User: The target is large ribosomal subunit protein eL31 from the TACK group of archaea: MSEEKEKSKSEEEKAVKAEAKKEIVEERIYTVPLSRAWIMPVTKRAPRAIRILKAFIKRHMKADEGSIVISNEVNEEIWSRGIEKPPRKIRVKAAKDKDGIVTVYLAEGD

The starting binder is a nanobody: QLQLVESGGGLVQPGGSLRLSCEASGSNFRLYAMAWYRQAPGKQRELVAWINDQGFAAYADSVKGRFTISRDNAKNTVYLQMNSLRPEDTAIYYCAAESLYSEDPIEHWGKGTPVTVSS

Backbone model:
């Protein structure tokens, strides 16, 4: 079988196997309350909101420390109004793969 | 616990650059969020930049596009590259750390490194 070598530098790279999906073994949607972050001094609110979210996912999905990946979209939502004004709640989709890694995405609105 | 030592501060002219370093000693650096704060005389301490355990960075509006926070977990070090410096950036810069996973999060702070931007 001859692979069409498009003058691209892709000498037999396995990255071409367009299969970026992990096997998901558990997927849940949560509305996570973050309002307790507002108790903190204003310079610490958005970091605390991230910690609250990770703690929530750790507890509800039984994830280990270091095994929770907050997607960039979720990080941007929490930080979108700066450090002082995280959202009071956030709706997320948490997906656990077969290795126990839980990735947290924004939940789609519909 | 985690101890933080900043370096790289100094005197620089407006428009210049400095790179601050913060070396951590202790275990589990990779599980900490790291931040740079600054405090100018007579002002409250303010966040400059924050980076989580996975490399996502956030910045104060006043430094966006000019400052870059980064981390090197192999060296237990966080950096702040400060470009296009302005007199308003003059302050003592502090490195801070907070565990993202600990049940009882204790903030860790360095002693600070002064940065002066003047012509």
């Amino acid at each position: 079988m001859s692979e069409e070598k498009e003058k691209s530098k892709s000498e037999e790279e396995k990255a071409v196997k367009a299969e970026a999906k992990k096997e998901i073994v558990e997927e849940r949607i949560y509305t996570v309350p973050l309002s307790r972050a507002w108790i903190m001094p204003v310079t610490k609110r958005a970091p605390r909101a991230i910690r609250i979210l990770k703690a929530f996912i750790k507890r509800h999905m039984k994830a280990d420390e270091g095994s929770i990946v907050i997607s960039n979209e979720v990080n941007e939502e929490i930080w979108s109004r700066g450090i002082e004004k995280p959202p009071r709640k956030i709706r997320v989709k948490a997906a656990k793969d077969k290795d126990g890694i839980v990735t947290v995405y924004l939940a789609e609105g519909d | 616990q985690l101890q933080l030592v900043e370096s790289g501060g100094g005197l620089v002219q407006p428009g210049g650059s400095l790179r601050l370093s913060c070396e951590a000693s202790g275990s589990n650096f990779r599980l900490y969020a790291m931040a740079w704060y600054r405090q100018a005389p007579g002002k409250q301490r303010e966040l400059v930049a924050w980076i989580n355990d996975q490399g996502f960075a956030a910045y104060a509006d006043s430094v966006k596009g000019r400052f870059t926070i980064s981390r090197d977990n192999a060296k237990n070090t966080v950096y702040l590259q400060m470009n296009s410096l302005r007199p308003e950036d003059t302050a003592i810069y502090y490195c801070a750390a907070e565990s993202l996973y600990s049940e009882d999060p204790i903030e860790h702070w360095g002693k600070g490194t002064p940065v002066t931007v003047s012509s």

Where do they meet?

Reply: All structures here are predicted, and each effect on binding reflects a computed score for the interface rather than an experiment. Numbering runs sequentially along each chain, with no antibody scheme.

The binder's CDR2 loop sets Trp50, Phe56 and Ala58 against target Trp79, joined by framework Leu47. Binder Asp53 forms a salt bridge with target Lys54, and binder Gln54 reaches the target strand running from Ile68 to Ile70. CDR3 lies along the target helix bearing Arg51 and Lys54, extending to the loop around target Glu65.

User: How does Asp53Trp do in the binder?

Reply: It scores far below the start, which remains the working design. Aspartate pairs with target Lys54, whereas tryptophan is bulky and uncharged. The variant has no reliable pose, so lost charge pairing and crowding are only inferred causes.

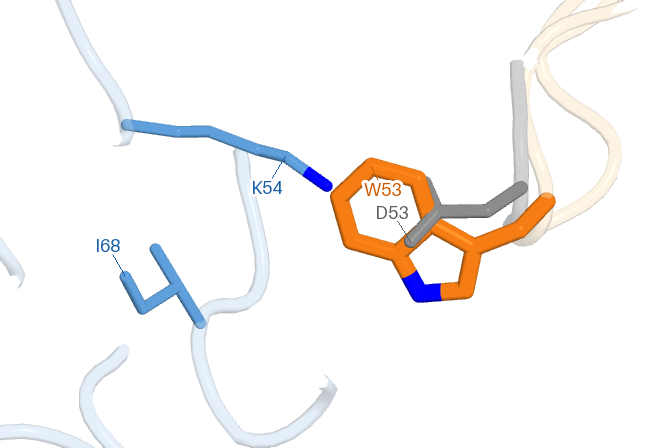
Asp53Trp laid onto the earlier pose near target Lys54 and Ile68, with the old side chain gray, the new one orange and target residues blue. Here and below, any dashes link polar atoms that lie close in one sampled model; the text follows the consensus of the predictions, so the two can differ.

User: What about Asp53Glu+Phe56Ser?

Reply: This design also scores far below the start, and it cannot be placed confidently. Glutamate keeps the charge facing target Lys54 but lengthens the side chain. Serine removes a ring that rests against target Asn75, Glu76 and Trp79. Either edit could be responsible.

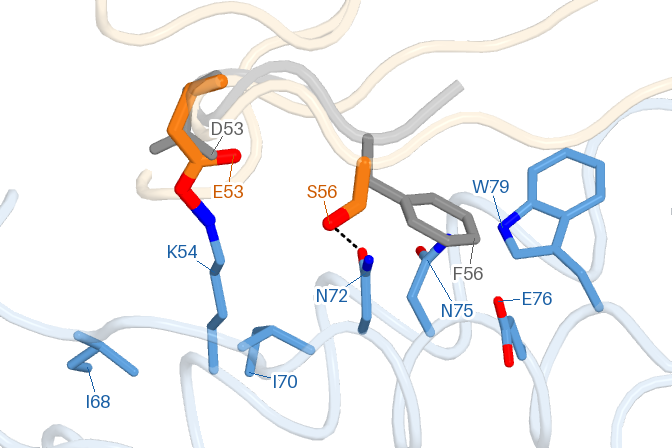
Asp53Glu+Phe56Ser with target Lys54, Asn75, Glu76 and Trp79.

User: And Trp50Tyr+Tyr101Arg?

Reply: The pair scores below the start. Binder Trp50 covers target Pro47, Ile50 and Trp79, while binder Tyr101 hydrogen-bonds to target Lys54 and the Gly66 backbone. A smaller ring may cover less of that nonpolar patch, and arginine may be repelled by the lysine, but there is no dependable pose to check against.

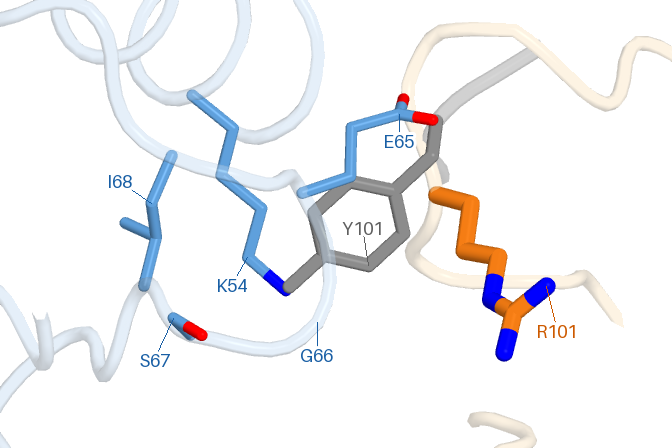
Tyr101Arg with target Lys54, Glu65, Gly66 and Ile68.

User: What does Ser99Gln do?

Reply: It scores above the start and becomes the working design. Serine only grazes target Arg51, and glutamine grazes both Arg51 and Glu65. Nearby, binder Tyr101 gains a hydrogen bond to the target's Ile68 backbone, so the benefit may be indirect, through the seating of the loop.

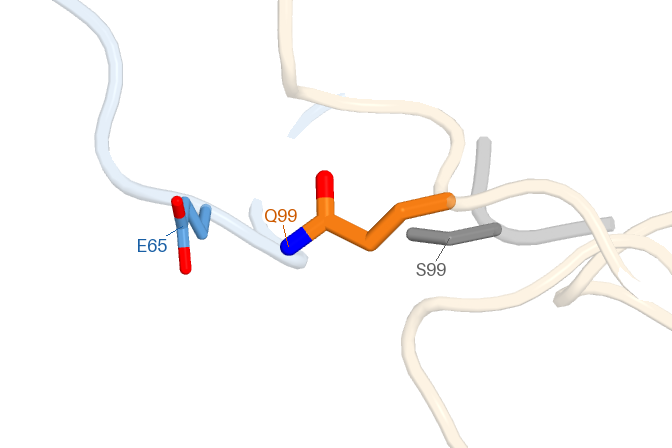
Ser99Gln beside target Glu65.

User: How does Tyr101Leu compare?

Reply: It scores far below the working design. Tyrosine nestles against target Lys54, Glu65, Gly66 and Ile68, hydrogen-bonding to Lys54 and the Ile68 backbone. Leucine has neither a flat ring nor a hydroxyl, and yields no trustworthy pose. This lone edit suggests that the tyrosine is an anchor.

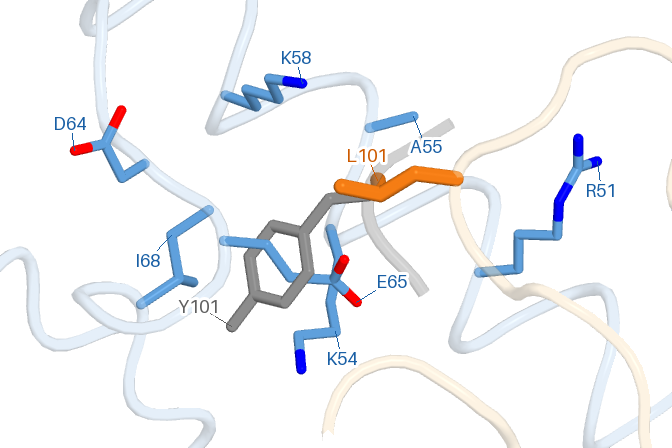
Tyr101Leu with target Lys54, Lys58, Glu65 and Ile68.

User: And Tyr101Leu+Glu103Leu?

Reply: Again the score is far below the working design, with no clear placement. Besides losing the tyrosine, the binder gives up the charge that Glu103 pairs with target Arg59. Since Tyr101Leu is so costly alone, the second edit's effect is unclear.

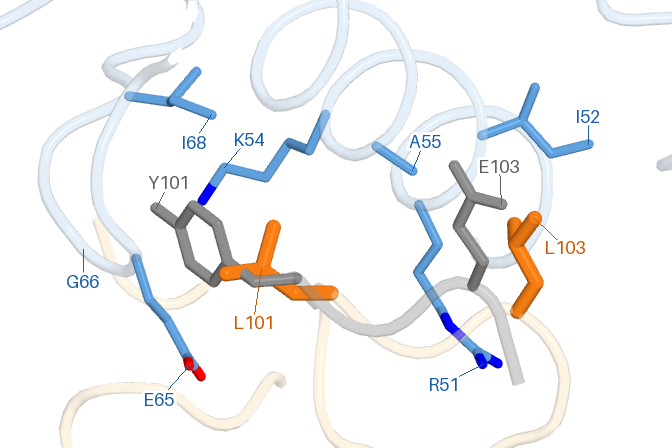
Tyr101Leu+Glu103Leu with target Arg51, Lys54, Glu65 and Ile68.

User: What happens with Leu31Trp+Leu100Ser?

Reply: The score drops far below the working design. Binder Leu31 touches target Glu65, and binder Leu100 lies against target Arg51 and Lys54, whose long carbon stems offer nonpolar surface. Tryptophan may be too large or serine too small, though the variant's pose is too uncertain to tell.

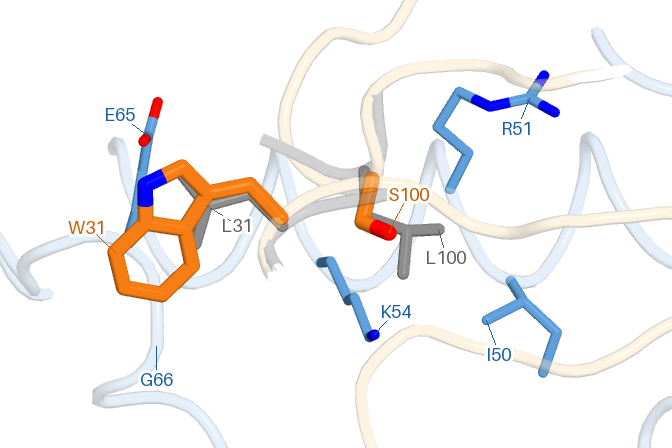
Leu31Trp+Leu100Ser with target Arg51, Lys54 and Glu65.

User: How about Trp50Tyr+Phe56His?

Reply: That design scores far below the working one and lacks a reliable pose. Both original rings press against target Trp79. Their replacements are still aromatic but smaller and more polar, which suggests that this patch needs broad hydrophobic cover. Neither edit is tested alone.

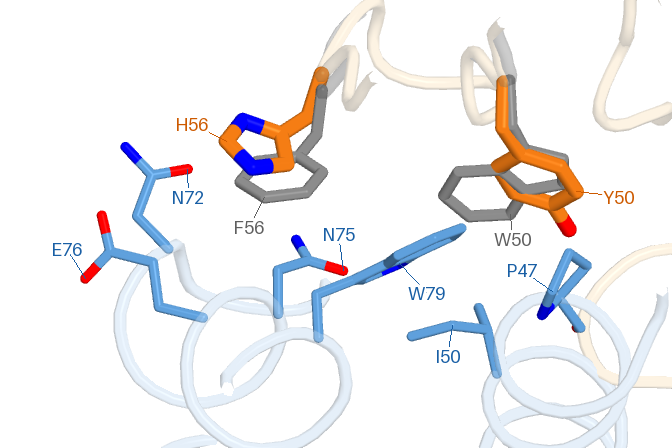
Trp50Tyr+Phe56His laid onto the earlier pose, with target Pro47, Ile50, Asn75, Glu76 and Trp79.

User: What comes of Gln54Asn+Asp104Tyr?

Reply: It scores far above the working design, and both edits carry forward. Like glutamine, binder Asn54 touches target Val69 and hydrogen-bonds to target Lys54 and the Ile70 backbone, but it adds a bond to the Ile68 backbone. The shorter amide may suit the strand's edge better.

Binder position 104 goes from brushing target Arg51 to bonding with it through the binder backbone, while binder Glu107 loses its packing against target Lys44. The gain cannot be assigned to either edit separately.

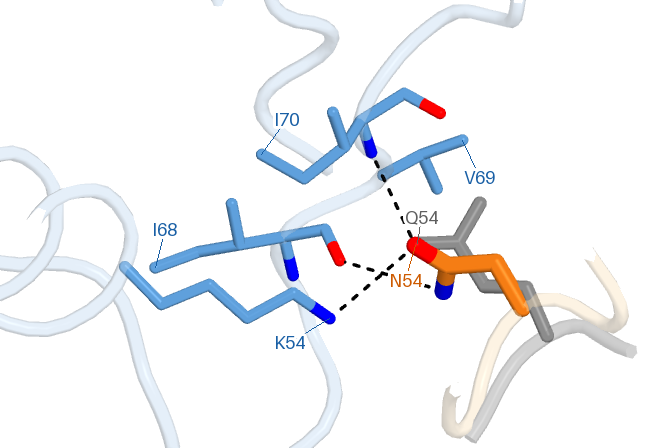
Gln54Asn with target Lys54, Ile68, Val69 and Ile70.

User: And Asn52Ser+Gln99Tyr?

Reply: This pair scores above the working design and replaces it. Binder Asn52 only skims target Asn75, and serine makes no lasting contact. Binder Tyr99 turns a glancing contact with target Glu65 into a hydrogen bond, and the salt bridge from binder Glu103 to target Arg59 reappears. The new bond plausibly helps, although the serine may contribute too.

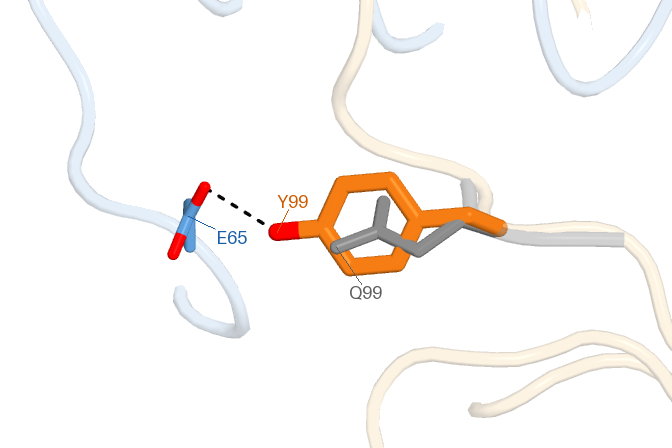
Gln99Tyr beside target Glu65.

User: What does Phe56Tyr change?

Reply: It scores about level with the working design, so phenylalanine stays. Tyrosine keeps the contacts with target Asn75, Glu76 and Trp79 and adds a hydrogen bond to Glu76, but loses Asn72. Binder Leu47 also picks up target Pro47. The new bond may merely repay the cost of taking polar groups out of water.

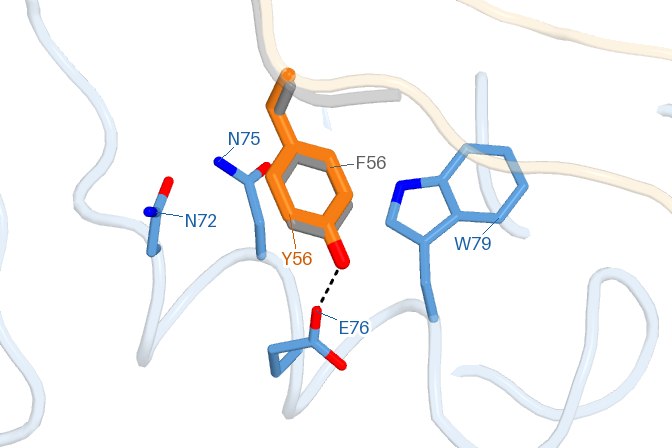
Phe56Tyr with target Asn72, Asn75, Glu76 and Trp79.

User: How does Tyr101Phe+Glu107Asp fare?

Reply: Its score is far below the working design. Phenylalanine still lies against target Lys54, Glu65 and Ile68, but the hydrogen bonds to Lys54 and Ile68 vanish, along with the Gly66 contact. Binder Glu107 pairs with target Lys44 and Arg48, whereas the shorter aspartate reaches only Lys44. Binder Pro105 also leaves target Arg48. Both the hydroxyl and the acid's reach may matter.

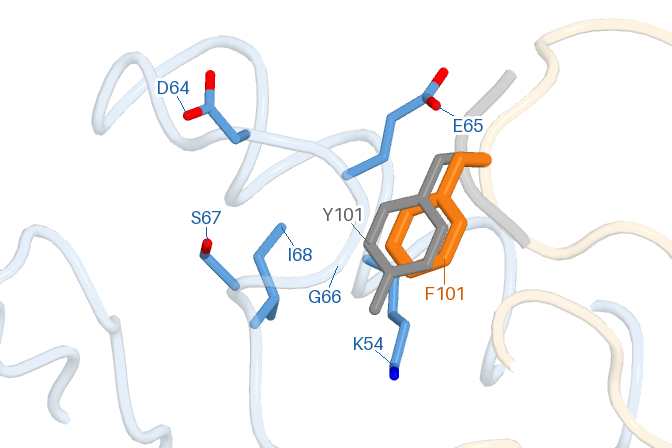
Tyr101Phe with target Lys54, Glu65, Gly66 and Ile68.

User: What about Leu100Tyr?

Reply: It scores far below the working design. Tyrosine retains leucine's contacts with target Arg51 and Lys54, adds Ile50 and hydrogen-bonds to the Pro47 backbone. However, binder Tyr101 loses its bond to target Ile68, and binder Glu103 its salt bridge to target Arg59. The larger ring seems to gain local contacts by disturbing the rest of CDR3.

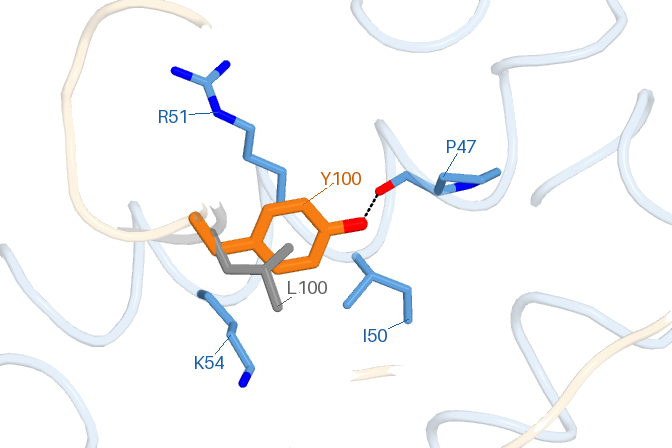
Leu100Tyr with target Pro47, Ile50, Arg51 and Lys54.

User: And Asn54Gly+Tyr99Trp?

Reply: Together they score far below the working design. Glycine gives up asparagine's hold on target Lys54 and the strand from Ile68 to Ile70. Tryptophan rests against target Glu65 without tyrosine's hydrogen bond, and binder Tyr101 loses its bond to target Ile68. The thinning of this polar network probably explains the drop.

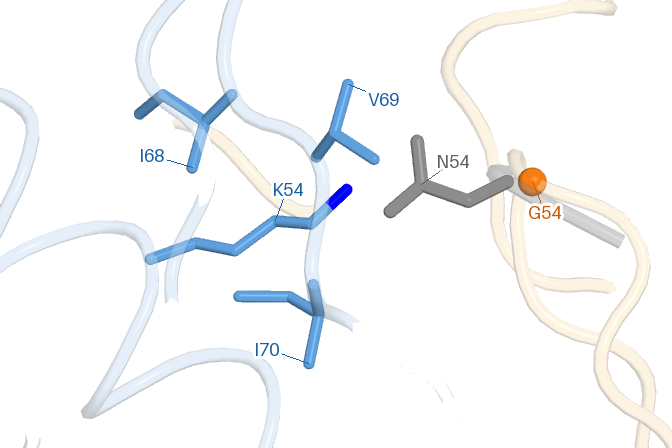
Asn54Gly with target Lys54, Ile68, Val69 and Ile70.

User: Where does Asp53Asn+Leu100Asp land?

Reply: Far below the working design. The salt bridge to target Lys54 moves from binder position 53, which now makes a hydrogen bond, to position 100, which stops touching target Arg51. Binder Asn54 loses its bonds to target Lys54 and Ile68, and packing against target Glu65 passes from binder Leu31 to Tyr99. Relocating the charge apparently cannot replace the original arrangement.

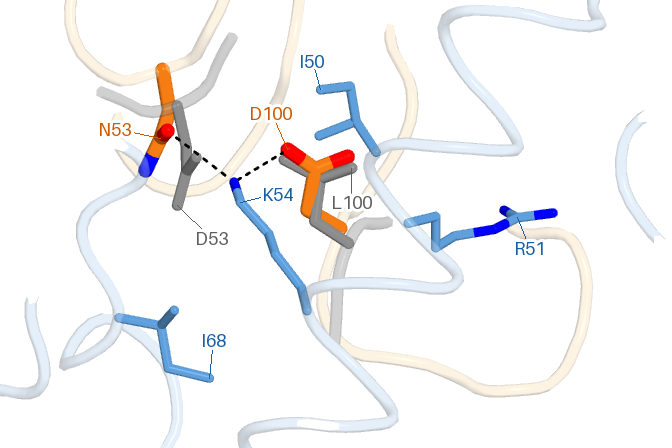
Asp53Asn+Leu100Asp with target Ile50, Arg51, Lys54 and Ile68.

User: How about Leu100Asn+Tyr101Asp?

Reply: This too scores far below the working design. Asparagine keeps contact with target Lys54 but not Arg51, and aspartate trades all of tyrosine's contacts for a bond to the target's Gly66 backbone. Binder Tyr99 gains packing against target Glu65, but binder Asn54 loses bonds to target Lys54 and Ile70, and binder Glu98 its salt bridge to target Arg48. Small polar residues seem unable to fill this space.

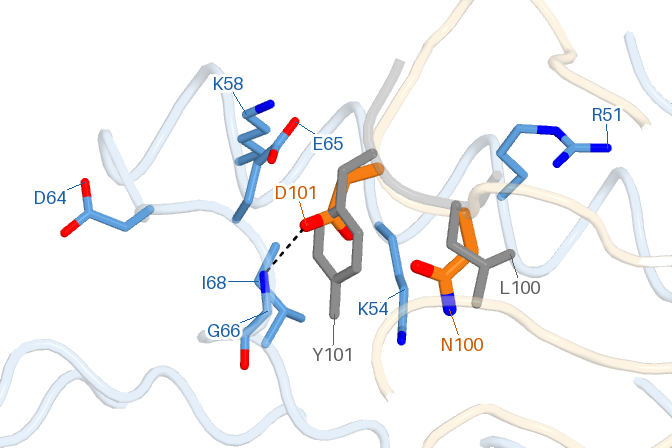
Leu100Asn+Tyr101Asp with target Arg51, Lys54, Glu65, Gly66 and Ile68.

User: And Leu31Ser+Ser102Thr?

Reply: It scores below the working design. Binder Ser31 keeps leucine's contact with target Glu65 and adds a hydrogen bond, and binder Tyr99 also settles against that glutamate. Binder position 102 keeps its backbone bond to target Arg51, while binder Pro105 loses contact with target Arg48. These contacts do not clearly explain the decline.

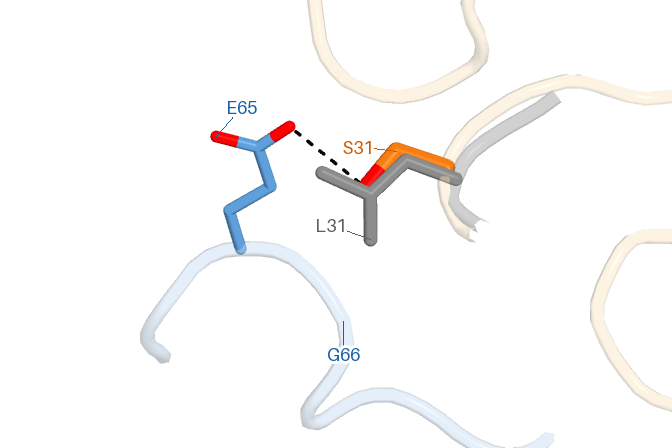
Leu31Ser with target Glu65 and Gly66.

User: Which design ranks highest overall?

Reply: The one carrying Asn52Ser+Gln54Asn+Ser99Tyr+Asp104Tyr, which scores far above the start and has a confidently predicted interface: QLQLVESGGGLVQPGGSLRLSCEASGSNFRLYAMAWYRQAPGKQRELVAWISDNGFAAYADSVKGRFTISRDNAKNTVYLQMNSLRPEDTAIYYCAAEYLYSEYPIEHWGKGTPVTVSS

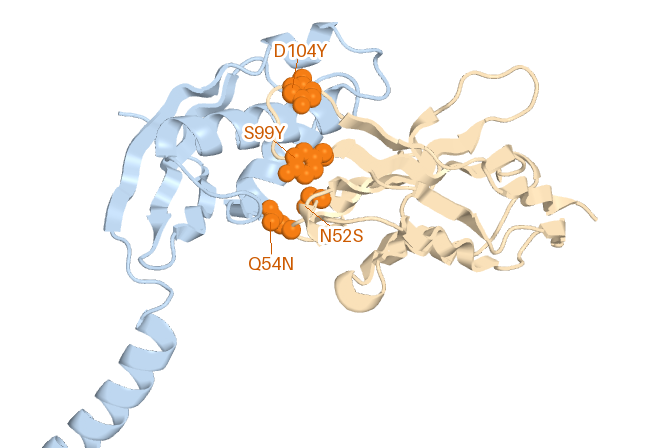
The final complex, with the target pale blue, the binder pale orange and side chains that differ from the start as orange spheres.

User: So what does this target want from a binder?

Reply: The predictions favor hydrophobic cover for target Trp79, supplied by binder Leu47, Trp50, Ala58 and either phenylalanine or tyrosine at 56. Around target Lys54 and the neighboring strand, they favor binder Asp53 for charge pairing, Asn54 for bonds to the backbone, Leu100 for compact nonpolar packing, and Tyr101 for its ring and hydroxyl. Binder Tyr99 adds a bond to target Glu65, though the support for Asn54 and Tyr99 comes from paired edits. Acidic binder residues Glu98, Glu103 and Glu107 complement the target's basic Lys44, Arg48, Arg51 and Arg59.

The predictions argue most directly against tryptophan at binder position 53, tyrosine at 100 and leucine at 101. Paired edits also caution against shrinking the rings over target Trp79, putting small polar residues at binder positions 100 and 101, or removing the amide at binder position 54. An added contact tends not to pay when it costs existing bonds to target Lys54 and the strand's backbone.